Researcher: How does a minibinder cover exposed methionines and alanines while also satisfying the glutamates around them? That is the problem at this site on human UPF0696 protein C11orf68.

The target sequence is: EDGFTAEHLAAEAMAADMDPWLVFDARTTPATELDAWLAKYPPSQVTRYGDPGSPNSEPVGWIAVYGQGYSPNSGDVQGLQAAWEALQTSGRPITPGTLRQLAITHHVLSGKWLMHLAPGFKLDHAWAGIARAVVEGQLQVAKVSPRAKEGGRQVICVYTDDFTDRLGVLEADSAIRAAGIKCLLTYKPDVYTYLGIYRANRWHLCPTLYESRFQLGGSARGSRVLDRANNVELT

The 92-residue starting binder is: SITIRIQIRRGDRTYYFYWVVEDPERLRRFLELILRWLRYMGVDEVTIEIKADSPEEAREFAEILRELFKELGFKDVTIRVEGDKVEVTGTL

Folding the sequences together gives this model.
């Protein structure tokens, strides 16, 4: 039952990666065109499979915005995966430090802030703010899931290029908050995704590295960020 | 745990996926879900590599994949088993 959900979600994620994406690419598209694009493709109305009445007639896996500085670089993912397989049979302990070192060694350093929002104006407004921050250069790359048929919450992913650069990760959190976003954010390094390590894993690793909670009148950043590995507030 | 690598060719694009399955009893169901979806999407070629926990388990998975590829209409199916690894390729 719970395992059925995990396998089904993995298959759906594969399909979304392979279906077409709707992309605004600031490297090739003038910033002045962004508002029209956002109005045409609000994520609460772009449907996963192109339902009648949708702005899209074909399946859409993701809606994405690439900033001017976006440079696709997954790192040495094949080497990472091979080293991970060898480590599992070595008898050496597997810890969060192990994963961090594998990520560094193989240059698989990207990660993402995640937020989950119900379809509607709040989601579309949050996405528009994120997209503008990407095009203006405060953030580098973001994507949002399209509207699912069953109408569940959608996810916005805001990428950073180095999860080991704590300052850079916190600056991305600040840029998200500056766009007016007040919901819970969680941060996941991509290394966990590339190794197939999810929340329920046999090593009890926690793929969520940081949590960010909006805070009125708190720190200069406007949020409280918790380091999940050490249960320590960073702000 | 069992690692699964999938390479998919669809037109001029090639896609790579990597998964870990903790429970081998769930492996057939997972592979079936994946392959049904890939057939629905109209992919050209699928290569699946599984690293099992033993050579006996790898041979078992080879038979599961053979059945699934045949059942789902894949053609030109090739299967290679080497130690604890199995690799199956098929086209649509």
């Amino acid at each position: 039952e719970d395992g059925f959900t995990a396998e089904h979600l993995a298959a759906e994620a594969m399909a979304a990666d392979m279906d077409p994406w709707l992309v605004f690419d600031a490297r090739t598209t003038p910033a002045t065109e962004l508002d029209a694009w956002l109005a045409k493709y609000p994520p609460s109305q772009v449907t996963r499979y192109g339902d009648p009445g949708s702005p899209n007639s074909e399946p859409v896996g993701w809606i994405a915005v690439y900033g001017q500085g976006y440079s696709p670089n997954s790192g040495d993912v094949q080497g990472l995966q091979a080293a991970w397989e060898a480590l599992q049979t070595s008898g050496r302990p597997i810890t969060p430090g192990t994963l961090r070192q594998l990520a560094i060694t193989h240059h698989v350093l990207s990660g993402k802030w995640l937020m989950h929002l119900a379809p509607g104006f709040k989601l579309d407004h949050a996405w528009a703010g994120i997209a503008r921050a990407v095009v203006e250069g405060q953030l580098q790359v973001a994507k949002v899931s399209p509207r699912a048929k069953e109408g569940g919450r959608q996810v916005i992913c805001v990428y950073t290029d180095d999860f080991t650069d704590r300052l850079g990760v916190l600056e991305a959190d600040s840029a998200i908050r500056a766009a007016g976003i007040k919901c819970l954010l969680t941060y996941k390094p991509d290394v966990y995704t590339y190794l197939g390590i999810y929340r329920a894993n046999r090593w009890h690793l926690c793929p969520t590295l940081y949590e960010s909670r909006f805070q009125l009148g708190g720190s200069a950043r406007g949020s409280r960020v918790l380091d999940r590995a050490n249960n320590v507030e960073l702000t | 745990s069992i690692t699964i690598r999938i390479q998919i060719r669809r037109g001029d694009r090639t896609y790579y996926f990597y998964w870990v399955v903790e429970d081998p009893e769930r492996l057939r169901r997972f592979l079936e879900l994946i392959l049904r979806w890939l057939r629905y999407m109209g992919v050209d070629e699928v290569t699946i590599e599984i690293k099992a926990d033993s050579p006996e388990e790898a041979r078992e998975f080879a038979e599961i994949l053979r059945e699934l590829f045949k059942e789902l209409g894949f053609k030109d199916v090739t299967i290679r088993v080497e130690g604890d690894k199995v690799e199956v390729t098929g086209t649509l």

Modeller: All structures and binding outcomes here are computed, not measured. The binder's first helix and second strand cover target Met14 and Met18, while binder Arg26 and Arg5 form salt bridges with target Glu7 and Glu85, respectively.

Researcher: The first swaps in the binder are Tyr18Thr and Arg26Gln. Tyr18 rests against target Gln81 and Leu195, and Arg26 has that salt bridge. What happens?

Modeller: Predicted affinity falls, so the starting design remains the current lead. Thr18 and Gln26 hydrogen-bond to target Gln81 and Glu7, respectively, which may not repay the lost ring packing and charge pairing.

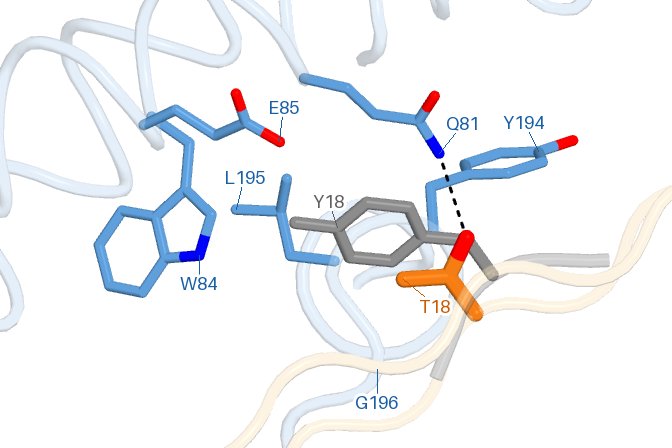
Binder Tyr18Thr near target Gln81 and Leu195, with the old side chain gray, the new one orange and target residues blue. Dashes in these pictures mark polar contacts in a single prediction; the text follows the consensus of the predictions, so the two can differ.

Researcher: What about Gln7Glu with Met41Leu? Gln7 has no lasting contact, while Met41, in the first helix, meets target Ala15 and Met18.

Modeller: The modelled interface improves, and this becomes the current lead. Leu41 keeps both partners, and binder Glu7 finds none. Leucine may fill the spot with less flexibility to lose, but neither swap is isolated.

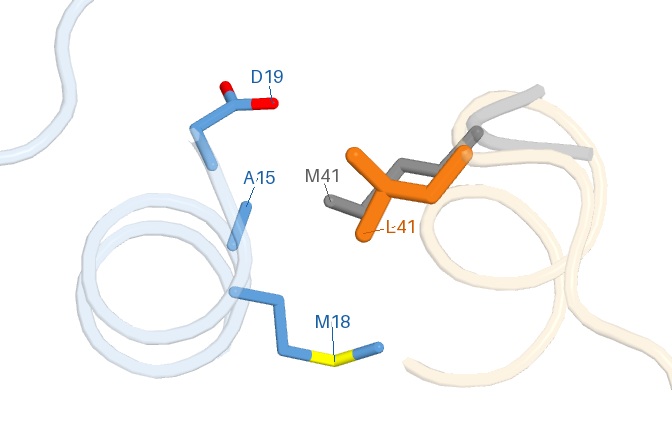
Binder Met41Leu beside target Ala15 and Met18.

Researcher: Next come Arg10Asp and Arg26Tyr. Arg10 hydrogen-bonds to target Met18's backbone, and Arg26 now contacts target Gly3, Phe4 and Glu7.

Modeller: Predicted affinity is far lower. Asp10 makes no steady contact, and Tyr26 lies against target Gly3 and Phe4 but loses Glu7. Removing two polar anchors near acidic target residues probably hurts.

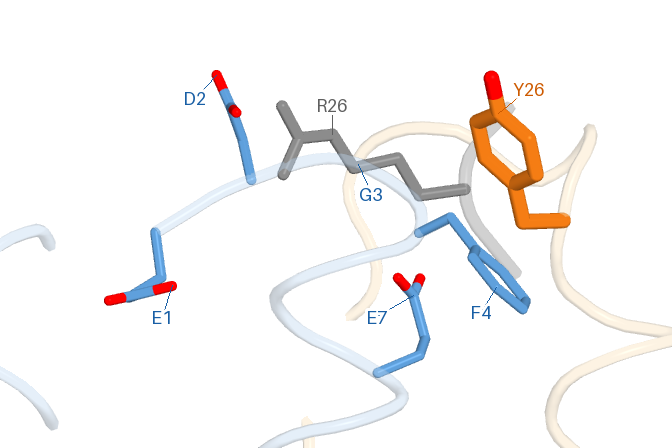
Binder Arg26Tyr beside target Gly3, Phe4 and Glu7.

Researcher: And Ser1Tyr, Tyr16Thr, Arg26Asn and Phe30Tyr? Ser1 grazes target Gln88, Arg202 and Trp203, Tyr16 has no regular partner, Arg26 holds target Glu7, and Phe30 meets target Glu7 and Ala10.

Modeller: The modelled interaction gets much weaker, and the binder shifts. Tyr1 hydrogen-bonds to target Gln88, but Asn26 loses contact and Tyr30 trades target Ala10 for His8. Disturbing the helix's seating may outweigh the new bonds.

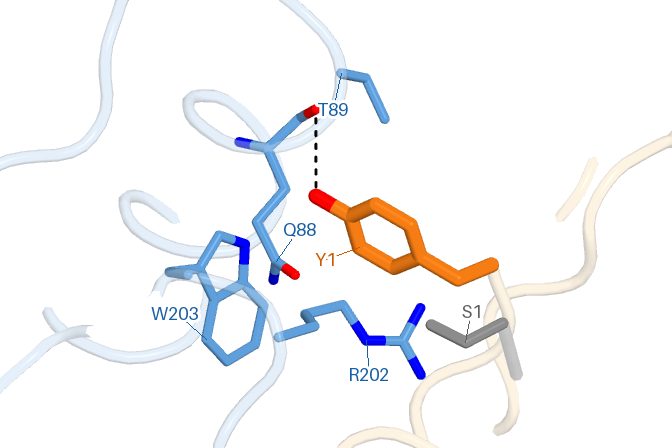
Binder Ser1Tyr near target Gln88 and Arg202, with the old binder overlaid on the new pose.

Researcher: Suppose Phe30Tyr comes with Arg10Lys and Gly42Lys instead. Arg10 has its backbone bond, and Gly42 sits in a loop without a target partner.

Modeller: That is computed to be strongly unfavorable. The binder shifts again, neither lysine engages, and Arg26 loses its salt bridge. Both designs with Tyr30 lose its contact with target Ala10, suggesting the hydroxyl fits poorly.

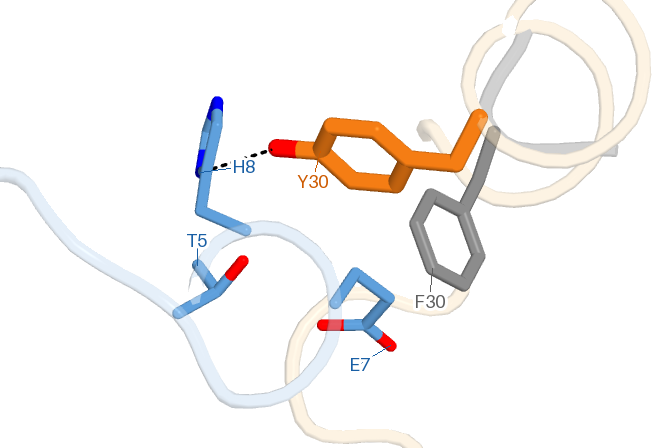
Binder Phe30Tyr near target Glu7 and His8, with the old binder overlaid on the new pose.

Researcher: How do the strand swaps Val21Ile, Glu49Arg and Lys51Tyr fare? Of the old residues, only Lys51 reaches the target, brushing Glu85.

Modeller: Predicted affinity is lower. Tyr51 hydrogen-bonds to target Glu85, while Ile21 and Arg49 make only glancing contacts. Elsewhere, Arg26's salt bridge and some packing by binder Tyr18 and Phe30 disappear, perhaps outweighing the gain.

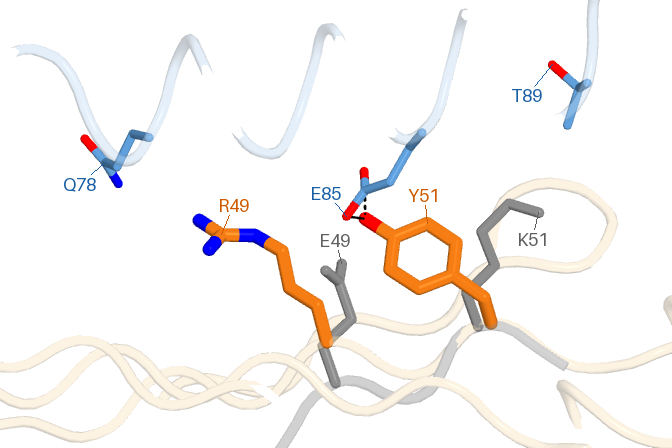
Binder Lys51Tyr and Glu49Arg near target Gln78, Glu85 and Thr89.

Researcher: Now take Arg10Lys and Gly42Lys with Tyr15Trp and Lys51Arg. Tyr15 leans on target Met18 from the second strand, and Lys51 skims target Glu85.

Modeller: Predicted affinity rises, and all four join the current lead. Arg51 forms a salt bridge with target Glu85, and Trp15 sets a larger ring against target Met18. Either could explain the gain, since the new lysines have no steady contacts.

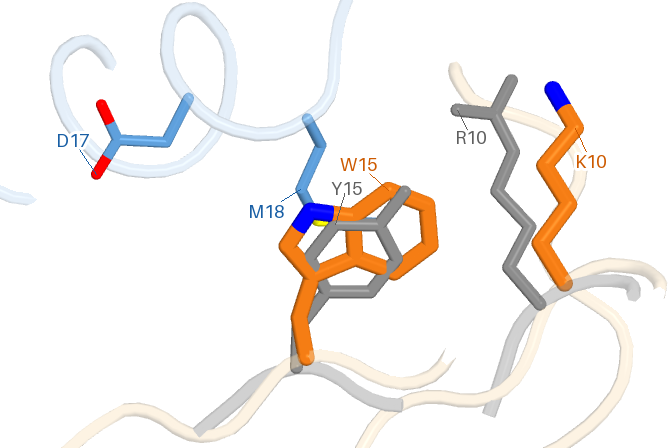
Binder Tyr15Trp and Arg10Lys beside target Asp17 and Met18.

Researcher: What of Val20Thr, Glu32Arg and Lys70Glu? Val20, on the second strand, touches target Gly196, while the two helical residues lack partners.

Modeller: Predicted affinity is about level, so the current lead stays. Thr20 hydrogen-bonds to target Trp84 and the backbones of Leu195 and Gly196, while the other two remain unengaged. These added contacts don't explain the flat result.

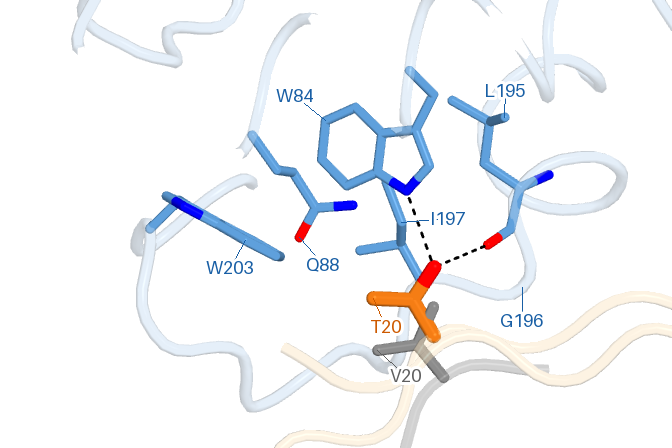
Binder Val20Thr among target Trp84, Leu195, Gly196 and Trp203.

Researcher: Consider Phe17Met, Leu33Thr, Leu38Phe and Val43Phe. Phe17 spans target Met14, Asp17 and Met18, and Leu33 meets target Glu7 and His8. Leu38 touches both methionines, and Val43 grazes Met18.

Modeller: The modelled interface deteriorates sharply. Met17 keeps only target Met14, and Thr33 only target His8. Phe38 retains both methionines, but Phe43 holds nothing. Thinner coverage of the hydrophobic patch is a likely cause.

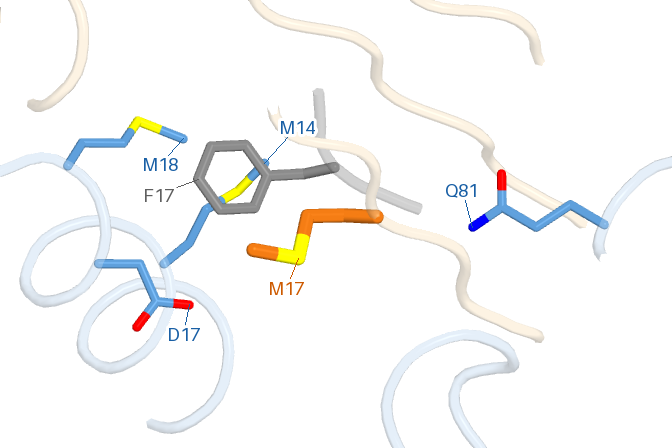
Binder Phe17Met beside target Met14, Asp17 and Met18.

Researcher: And Trp19Tyr, Arg26His and Arg51Asn? Trp19 lies against target Met14, and the arginines pair with target Glu7 and Glu85.

Modeller: The modelled interaction is essentially unchanged, and the swaps are not kept. Tyr19 meets target Ala10, while His26 and Asn51 hydrogen-bond to the respective glutamates. His26 also rests on target Gly3 and Phe4, so hydrogen bonds plus packing may substitute for salt bridges.

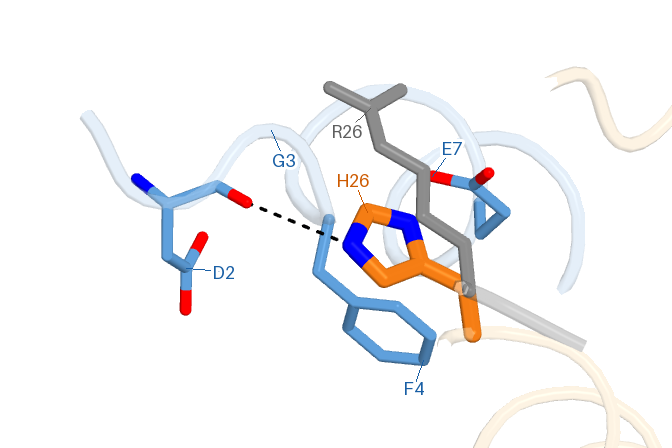
Binder Arg26His near target Asp2, Gly3, Phe4 and Glu7.

Researcher: Another design combines Tyr16Trp, Val20Thr, Glu22Asp and Arg29Ala. Tyr16 lacks a partner, Val20 touches target Gly196, loop residue Glu22 brushes target Arg202 and Trp203, and Arg29 meets target Phe4.

Modeller: This is computed to be favorable and becomes the current lead. Thr20 makes its hydrogen bonds again, and Asp22 bonds to target Arg202's backbone. Ala29 keeps target Phe4, and Trp16 stays unengaged. Since Thr20 brought no net gain in its earlier combination, the shorter Asp22 may contribute, though nothing isolates it.

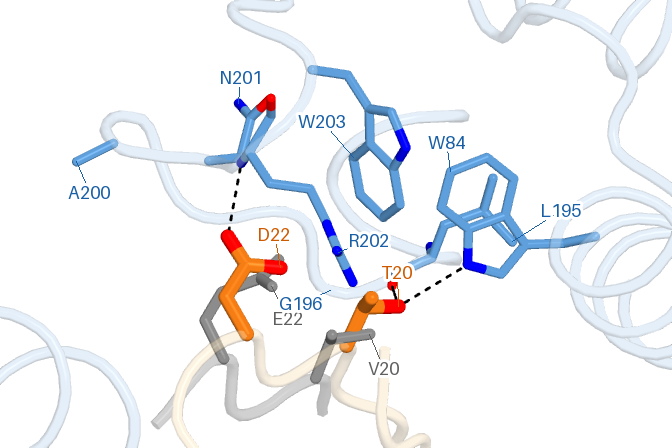
Binder Val20Thr and Glu22Asp near target Trp84, Gly196 and Arg202.

Researcher: What does Arg51Tyr do alone? In the current lead, Arg51 simply rests against target Glu85.

Modeller: Predicted affinity falls slightly. Tyr51 has no lasting contact, so arginine's reach and charge probably suit this acidic neighbor a little better.

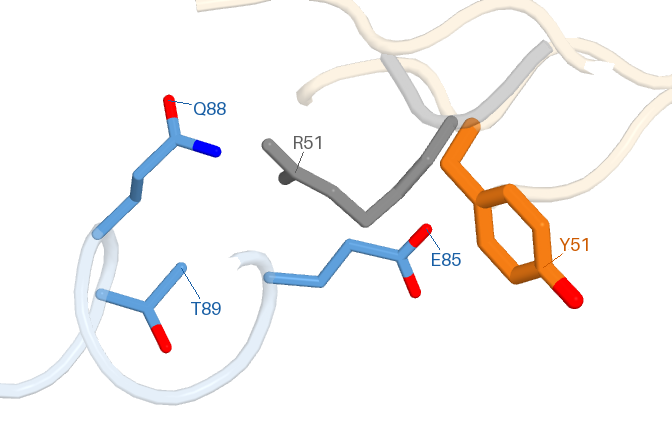
Binder Arg51Tyr near target Glu85, Gln88 and Thr89.

Researcher: And Trp19Val with Arg51Lys? Trp19 now covers target Ala10 and Met14, with Arg51 still against target Glu85.

Modeller: The modelled interaction gets far weaker. Val19 reaches only target Ala10, and Lys51 hardly meets Glu85. The binder shifts, losing Arg5's salt bridge and Thr20's bond to target Trp84. Given that tyrosine was tolerated, position 19 may need a large ring, though the lysine could share the blame.

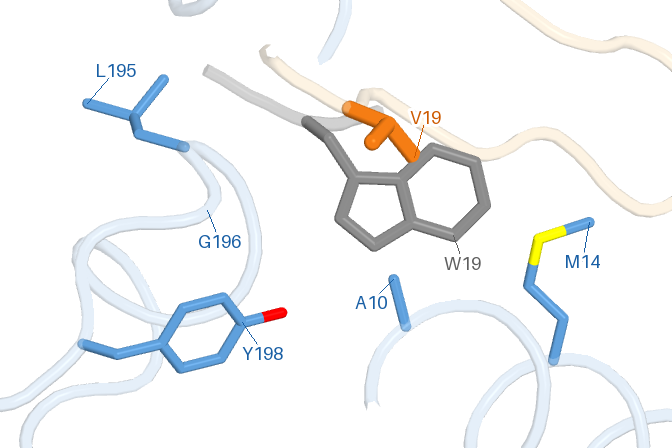
Binder Trp19Val near target Ala10, Met14 and Leu195.

Researcher: How about Trp16Tyr, Ala29Gln and Lys85Arg? Ala29 touches target Phe4, and the other two have no steady partners.

Modeller: Predicted affinity hardly moves, and the current lead stands. Binder Arg85 forms a salt bridge with target Glu85, Gln29 leaves target Phe4 to graze His8, and Tyr16 remains free. Binder Ser1 loses a hydrogen bond to target Arg202, so gains and losses may cancel.

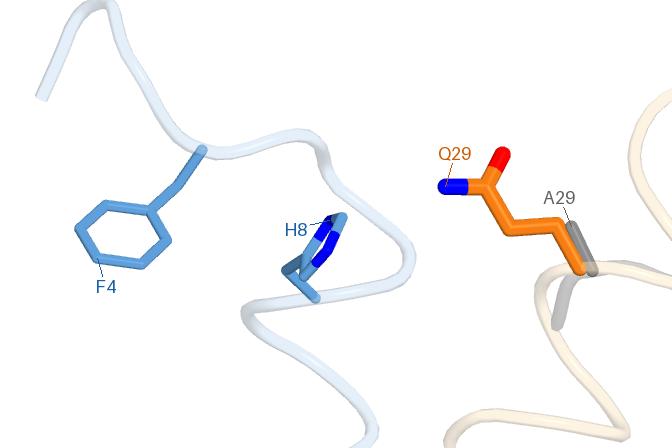
Binder Ala29Gln beside target Phe4 and His8.

Researcher: Which design is best overall?

Modeller: The one carrying Gln7Glu, Arg10Lys, Tyr15Trp, Tyr16Trp, Val20Thr, Glu22Asp, Arg29Ala, Met41Leu, Gly42Lys and Lys51Arg. Its predicted affinity is far higher than the starting design's, and its interface is modelled with confidence.

Its sequence is: SITIRIEIRKGDRTWWFYWTVDDPERLRAFLELILRWLRYLKVDEVTIEIRADSPEEAREFAEILRELFKELGFKDVTIRVEGDKVEVTGTL

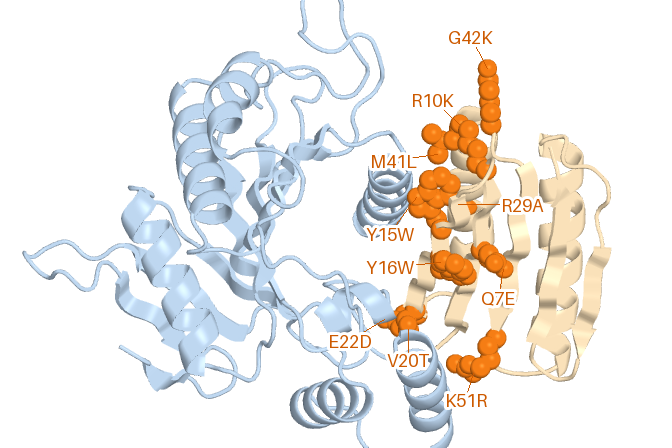
The final complex, with the target pale blue, the binder pale orange and changed side chains as orange spheres.

Researcher: So what does this target want from a binder?

Modeller: The predictions favor broad hydrophobic cover from target Ala10 to Met18, supplied by binder aromatics at 15, 17, 19, 30 and 37 and leucines at 38 and 41. Binder Tyr18 extends the packing to target Trp84 and Leu195.

Around that core, they favor polar partners: arginine, or perhaps histidine, at 26 for target Glu7, and arginines at 5 and 51 for target Glu85. Short hydrogen-bonding side chains at 20 and 22 suit the target's backbone at Leu195 and Arg202.

They disfavor shrinking the side chains at 17, 18, 19 and 33, adding a hydroxyl at 30, or leaving position 26 without a bond to target Glu7. Most of these preferences are inferred from grouped swaps, and an extra polar contact does not reliably raise predicted affinity.